User: A lysine stands among methionines on a helical stretch of an outer membrane protein from Acidobacteriota. How does this 81-residue minibinder meet it?

Target: MHRTLICSFLMVGGLAMAQDASKAKDRSTAQTAGETNRMENMASDKTFVMNAAMGGMAEVEMGKLAEQKASDDRVKQFGQKMVNDHSKANEDLKSVASAQKIDMPASLDSKHQATIDRLNKLSGTAFDHAYVREMVKDHNEDVKEFQKEAQNGQDSAVRAFASKTLPTLQEHQRMILDISKSTSKGTSTSADRSKQ

Starting binder: MWDNESTIAFYLISLIEFALDDELSPREREEAKRRFLRAIERYRGSFSPENRRFLRRIVRLVRRGEIRRAYRELRRRFRID

Computed backbone of the complex, before any changes:
Amino acid sequence: MHRTLICSFLMVGGLAMAQDASKAKDRSTAQTAGETNRMENMASDKTFVMNAAMGGMAEVEMGKLAEQKASDDRVKQFGQKMVNDHSKANEDLKSVASAQKIDMPASLDSKHQATIDRLNKLSGTAFDHAYVREMVKDHNEDVKEFQKEAQNGQDSAVRAFASKTLPTLQEHQRMILDISKSTSKGTSTSADRSKQ
Amino acid sequence: MWDNESTIAFYLISLIEFALDDELSPREREEAKRRFLRAIERYRGSFSPENRRFLRRIVRLVRRGEIRRAYRELRRRFRID
Repeated sequence: MHRTLICSFLMVGGLAMAQDASKAKDRSTAQTAGETNRMENMASDKTFVMNAAMGGMAEVEMGKLAEQKASDDRVKQFGQKMVNDHSKANEDLKSVASAQKIDMPASLDSKHQATIDRLNKLSGTAFDHAYVREMVKDHNEDVKEFQKEAQNGQDSAVRAFASKTLPTLQEHQRMILDISKSTSKGTSTSADRSKQ
Repeated sequence: MWDNESTIAFYLISLIEFALDDELSPREREEAKRRFLRAIERYRGSFSPENRRFLRRIVRLVRRGEIRRAYRELRRRFRID
């Protein structure tokens, strides 16, 4: 039986009982509160899965661009790592979502597509800086969201996915921050004359 | 909690789906409707004026019992198939 359907509604069903039985108020109140929170928490798990799926697809596509277009070798290598690591995480997420009957996006939304289109129009150090800036922003957000889901997620499988993936995102975050420091200092002086 | 309209819309859609779930009791489906309406009030300030007007229409549909229509219009408005 699917967790989403069973857990949420066993808990909600207690609300009317709490109104009818004052003697069981403590137990009924606690059960009702837990049951009502399950609907919101399950909706939050689904929201996390949607955001993780959308972000992961976008990071694979942007990683492909960096692999093809980056002028800095460290940015190229980071792009390759994004493709590899996020493709694996995306496969894990698909398995979890399928097992839990959580809908997955079929394609990128217009906002992520616009970001990819903007990056694709850039070249040379302009591409490197824009890609690195986007990856810093994305991974700072991802680490926060995955930490929150790993700690507070209702679905144990979704929570386990967040916990398993979090160290990889933290590694990415450290790597891109280091590249950001080096790119702002070294790349602009050594590489800019050869690319546009 | 969230401040992105698309993310909040998906959360609202995920909540109202409980009101359409035939495996739930009528009482549980009514509770899902109340939670959905409460969530709209909680997140209203995070929506543009245009989307707040749209959500007021969604609230009216839900209160009249037109849950599946409200669900479809939410998905269409925020591009969730």

Reply: That lysine, the target's Lys46, forms a salt bridge with binder Glu17. The binder's first helix lays Phe10, Tyr11, Ser14, Leu15 and Phe18 along the target from Met39 to Met50, while its second helix offers Arg35 and Arg38 to target Glu40. All structures and outcomes here are computed, and only experiments could confirm them.

User: What does E28F do to the binder?

Reply: It ranks far worse than the start. Glu28, in helix 2, only grazes the target. Phenylalanine settles against target Met39, but the binder shifts and helix 1 loses several contacts, which may outweigh the gain.

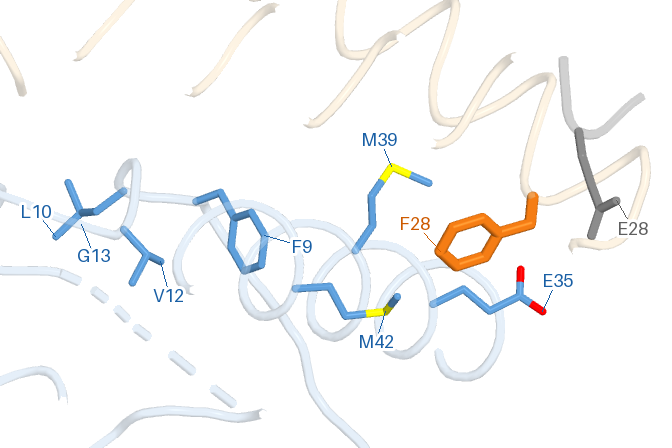
E28F near target Met39, with the old side chain gray, the new one orange and target residues blue. In every panel, a dashed line is a polar contact in that particular model; the text goes by what most predictions agree on, which may be fewer bonds.

User: And S14T/F18V?

Reply: The predicted effect is strongly negative. Binder Ser14 and Phe18 normally cover target Met39, Met42, Ala43 and Lys46, and the mutant has no reliable placement. Both new residues branch close to the backbone, which helices tend to dislike, but their effects cannot be separated here.

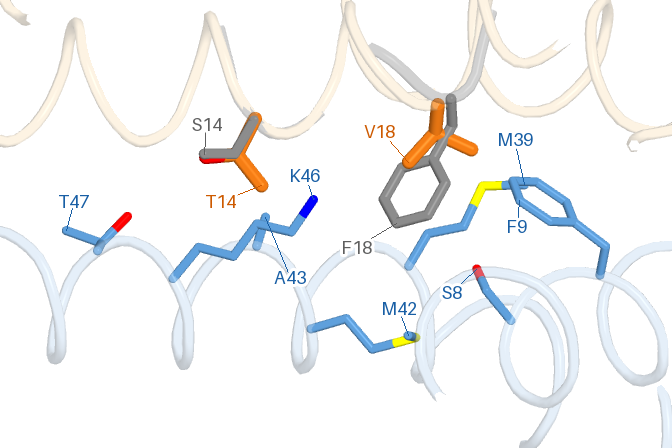
S14T/F18V laid onto the earlier pose, near target Met42, Ala43 and Lys46.

User: What about M1E/R79K/D81A, at the chain's ends?

Reply: This comes out ahead in the prediction and becomes the running best. Glu1 makes no lasting contact, but the previously unengaged tail docks: Lys79 and Ala81 form backbone hydrogen bonds with target Ala106 and Met104, respectively. The binder shifts, and its Ser6 reaches target Asp109.

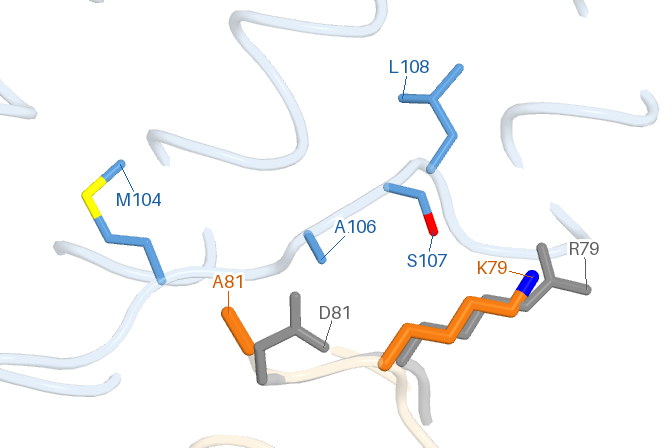
R79K/D81A near target Met104 and Ala106, with the old binder laid onto the new pose.

User: Suppose K79R restores the arginine.

Reply: That is predicted to weaken binding. The backbone bond to target Ala106 disappears, and binder Phe10 and Ile80 leave target Pro105. Since the charge is unchanged, lysine's shape may let the tail sit better.

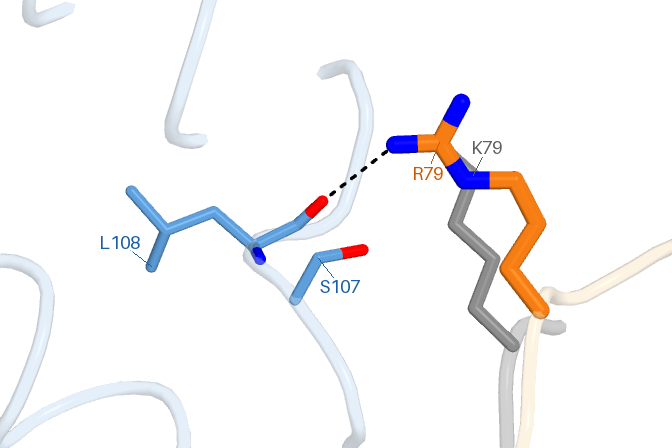
K79R near target Ser107 and Leu108.

User: How does S14T fare alone?

Reply: It ranks far worse. Threonine still touches target Ala43 and Lys46, but the binder moves and loses its hydrogen bond to target Asp109. One extra methyl group seems too much for this close approach between helices.

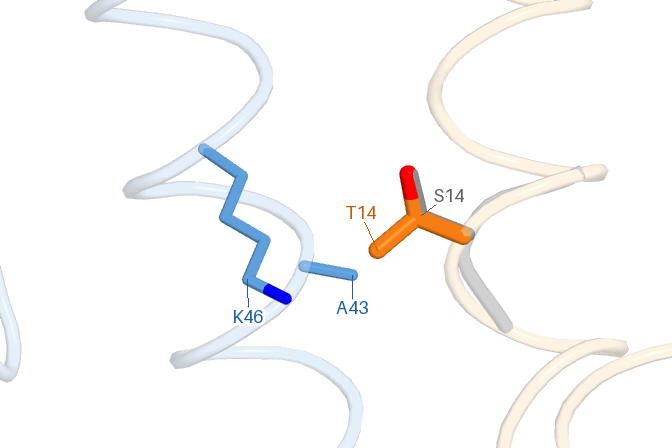
S14T beside target Ala43 and Lys46, with the old binder laid onto the new pose.

User: What happens with A32R, in helix 2?

Reply: The mutant falls far behind in the prediction. Either side chain rests on target Met39, and binder Leu15 loses target Ala43. These small changes hardly explain the drop, though a long, charged residue may suit that nonpolar spot poorly.

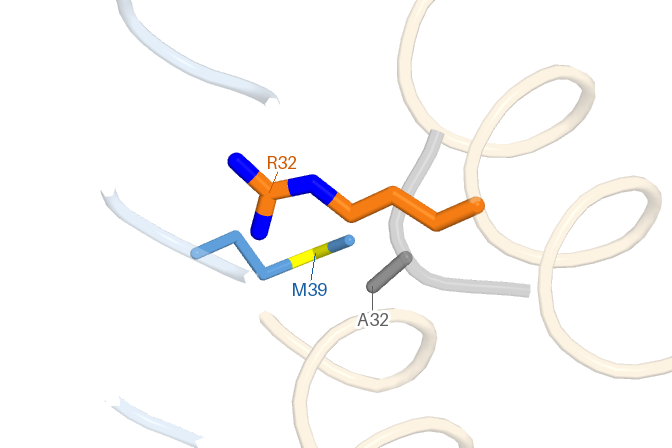
A32R beside target Met39.

User: And L15R/A81V?

Reply: The pair is predicted to weaken binding greatly. Binder residue 15 trades nonpolar contact with target Ala43 for a salt bridge to Glu40. Val81 still touches target Ala106 but loses the backbone bond to Met104. Either loss could matter.

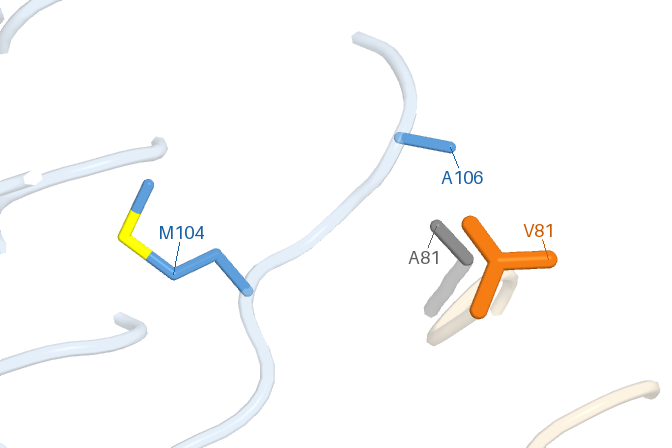
A81V near target Met104 and Ala106.

User: What of Y11Q/S14Y?

Reply: It ranks far worse, with no dependable pose. Binder Tyr11's ring, which lay against target Ala43 and Thr47, is removed, while a ring replaces little Ser14. A gap beside a crowded spot is a plausible cause.

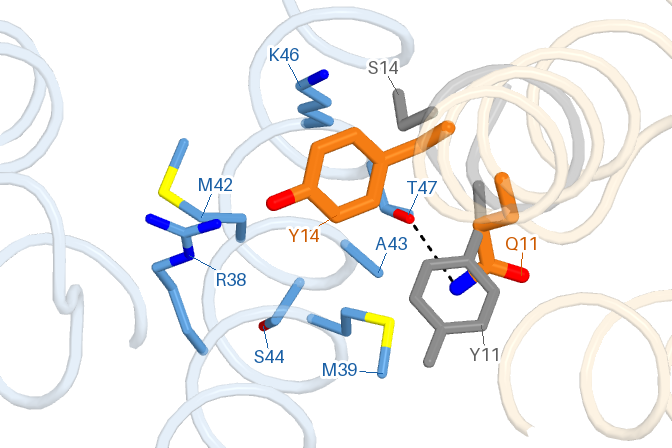
Y11Q/S14Y near target Ala43, Lys46 and Thr47.

User: Where does E17S/R75K land?

Reply: The predicted effect is positive, so both substitutions join the running best. Glu17 paired with target Lys46 but also sat near the like-charged Asp103. Serine hydrogen-bonds to that lysine and probably relieves the repulsion. In helix 4, Lys75 keeps arginine's salt bridge to target Asp103. Neither substitution can be credited alone.

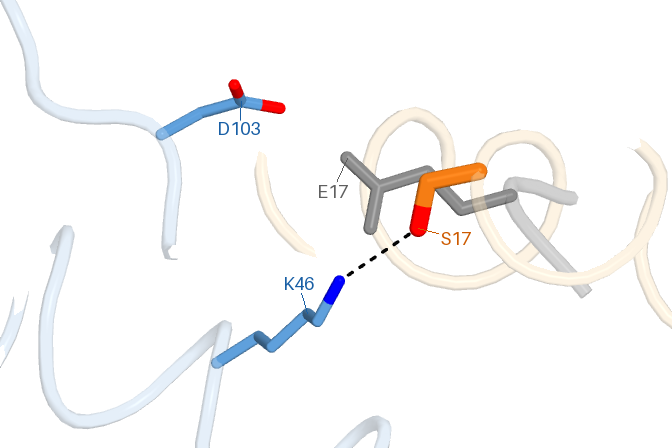
E17S near target Lys46 and Asp103.

User: What does S14H/K79I/I80M give?

Reply: A mutant far behind in the prediction. His14 still meets target Ala43 and Lys46, but the binder shifts. Ile79 swaps the backbone bond for contact with target Met50 and Pro105, and Met80 loses isoleucine's hold on target residues 103 to 105. Both crowding and a loosened tail may contribute.

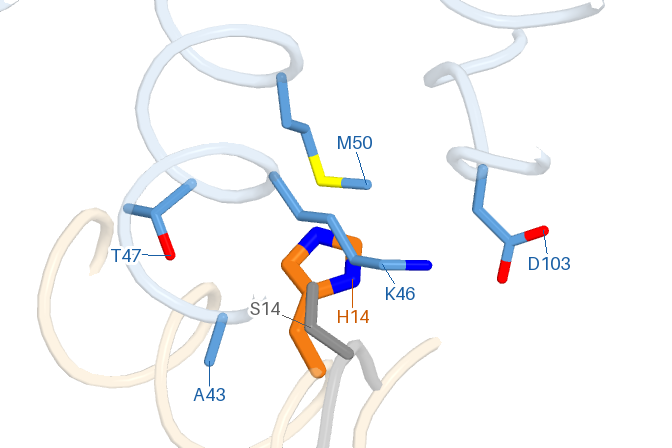
S14H near target Ala43, Lys46 and Thr47.

User: And F18W/A32G?

Reply: The predicted effect is sharply negative, and the binder finds no convincing placement. Both original residues touch target Met39. Tryptophan may be too large there, while glycine removes a contacting methyl group and may destabilize helix 2.

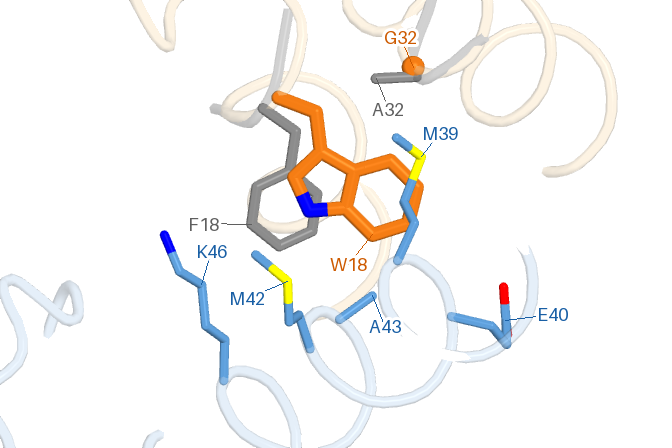
F18W/A32G laid onto the earlier pose, near target Met39 and Met42.

User: How about F10Q/L24Q?

Reply: This ranks far worse, and its pose is uncertain. Binder Phe10 covers target Thr47, Met50, Asn51 and Met54, whereas Leu24, in a loop, only brushes target Met39. Losing the ring is the likelier cause, although both changed together.

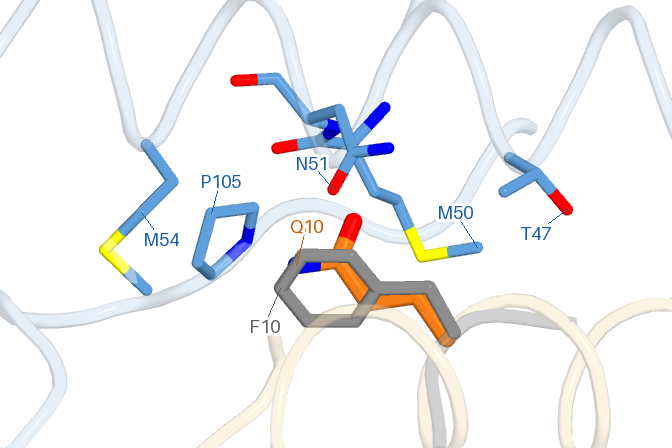
F10Q laid onto the earlier pose, near target Met50, Asn51 and Met54.

User: What if S17L follows?

Reply: It is predicted to weaken binding considerably. Leucine cannot hydrogen-bond to target Lys46 and scarcely reaches it, and binder Phe18 loses target Ala43 and Lys46. This charged neighborhood appears to prefer a polar residue.

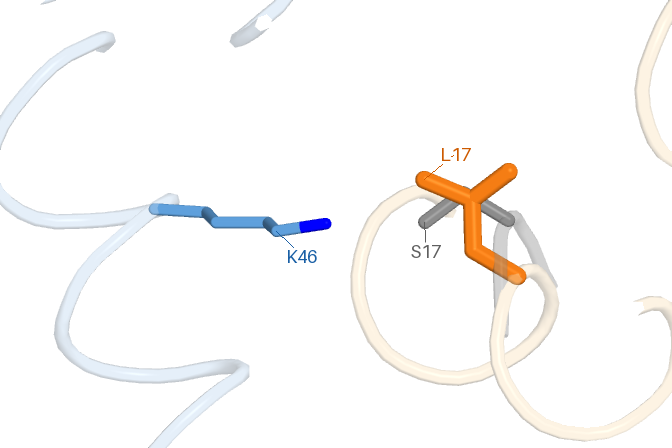
S17L beside target Lys46.

User: And W2I/E28R/K75Y?

Reply: The trio comes out far behind in the prediction. Ile2 loses tryptophan's faint contact with target Thr47. Arg28 gives up a salt bridge to target Arg38, though it also ends a like-charge pairing with Glu35. Tyr75 touches target Asp103 and bonds to its backbone, but cannot balance its charge. The lost salt bridges may be responsible.

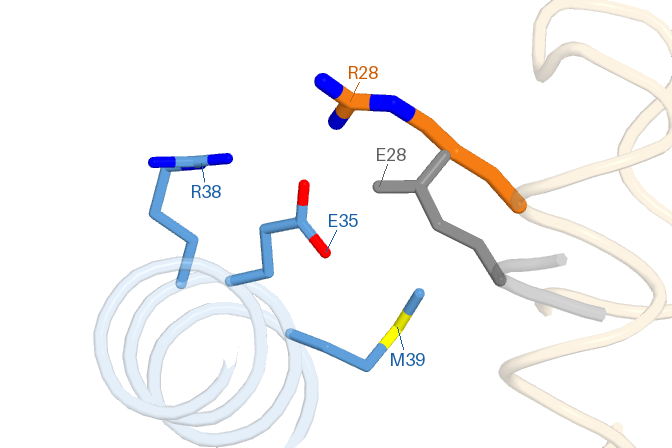
E28R near target Glu35, Arg38 and Met39.

User: What comes of E31M/R35S/K79Y?

Reply: It ranks worse. Met31 only skims the target, and Ser35 loses arginine's salt bridge to target Glu40. Tyr79 leaves target Ala106 for Met50 and Asp103 as the binder shifts. The new contacts apparently fail to repay the losses.

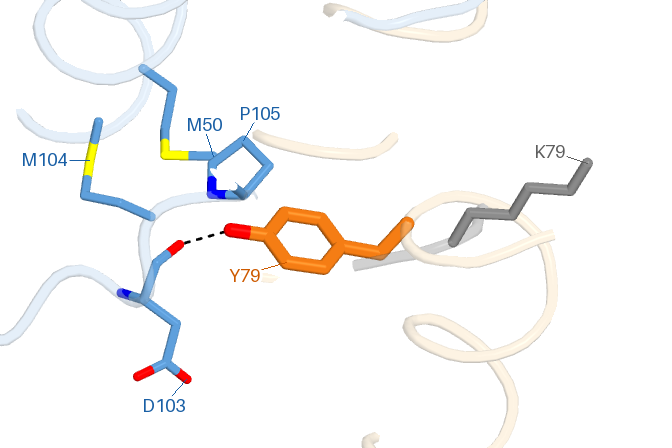
K79Y near target Met50 and Asp103, with the old binder laid onto the new pose.

User: What does F18L do?

Reply: It is predicted to strengthen binding and is carried forward. Leucine touches the same target residues as phenylalanine: Met39, Met42, Ala43 and Lys46. Binder Ser14 gains hydrogen bonds to target Thr47 and Leu24 reaches target Met42, although Ser17's bond to target Lys46 goes. The smaller side chain may let the helices settle together.

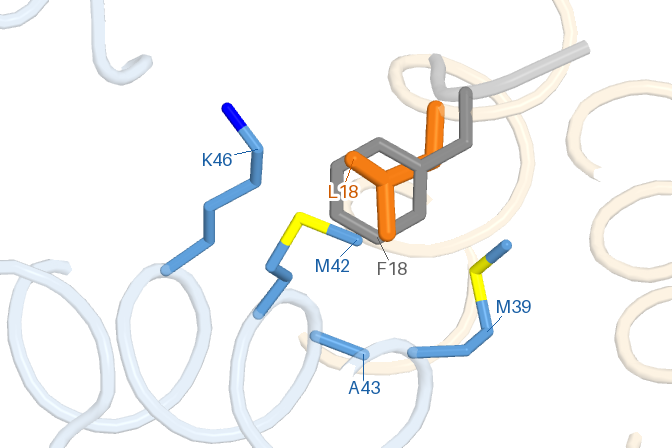
F18L among target Met39, Met42, Ala43 and Lys46.

User: And I80N, in the tail?

Reply: The predicted effect is negative. Isoleucine nestles against target Met50, Asp103, Met104 and Pro105, while asparagine holds none of them and the binder shifts. That largely nonpolar patch seems to need a hydrophobic partner.

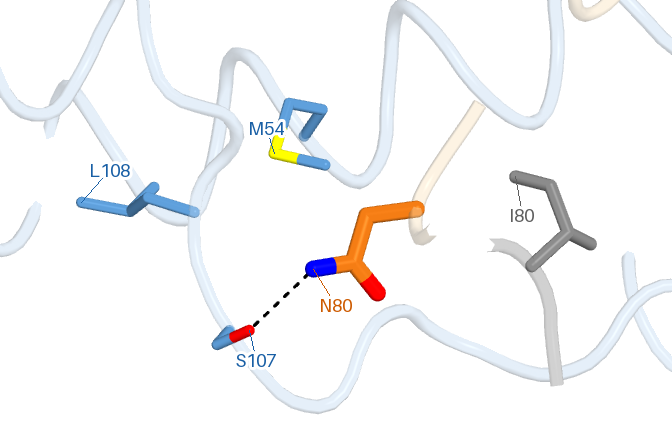
I80N near target Met54, Ser107 and Leu108, with the old binder laid onto the new pose.

User: What about K75Q/K79P?

Reply: It ranks far worse. Neutral Gln75 loses the salt bridge to target Asp103. Pro79, with a restricted backbone and no amide hydrogen, loses the bond to target Ala106. The binder shifts, perhaps because both anchors go at once.

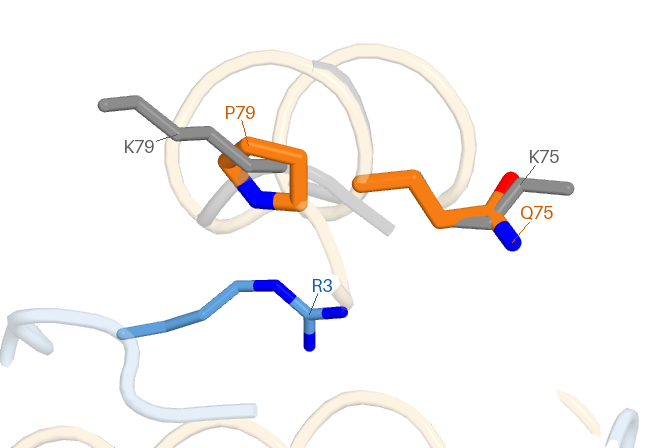
K75Q/K79P with target Arg3, the old binder laid onto the new pose.

User: Which design is best overall, and what does this target want?

Reply: The best carries M1E/E17S/F18L/R75K/R79K/D81A. It ranks far better than the start, with a confidently predicted interface.

Final binder: EWDNESTIAFYLISLISLALDDELSPREREEAKRRFLRAIERYRGSFSPENRRFLRRIVRLVRRGEIRRAYRELKRRFKIA

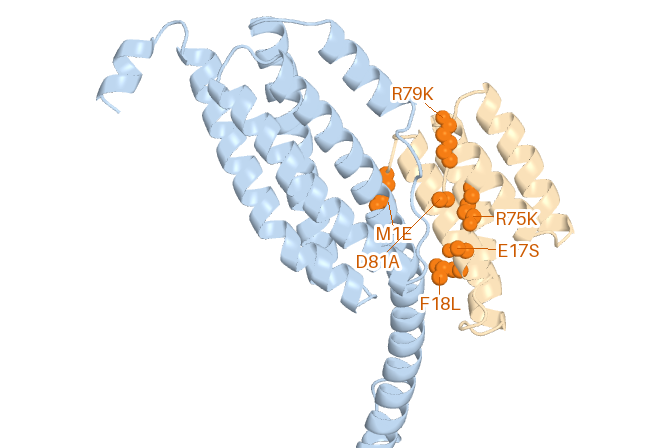
The final complex, target pale blue and binder pale orange, with side chains that differ from the start as orange spheres.

The predictions favor a nonpolar face along the target's methionines: binder Phe10 against Met50 and Met54, Leu18 against Met39 and Met42, and Tyr11 and Leu15 over Ala43. Small residues suit the close approaches, with Ser14 by target Lys46 and Thr47, and Ala32 by target Met39. Binder position 17 appears to suit a small, neutral, polar side chain.

Around that core, the favored design pairs binder Arg35 with target Glu40 and Lys75 with target Asp103. Its tail grips the target's loop through hydrophobic Ile80 and the backbones of Lys79 and Ala81.

The predictions argue against added bulk at binder positions 14 and 32, phenylalanine at 28, leucine at 17, arginine at 79 and asparagine at 80. A new contact is a poor guide when it unseats the rest of the interface.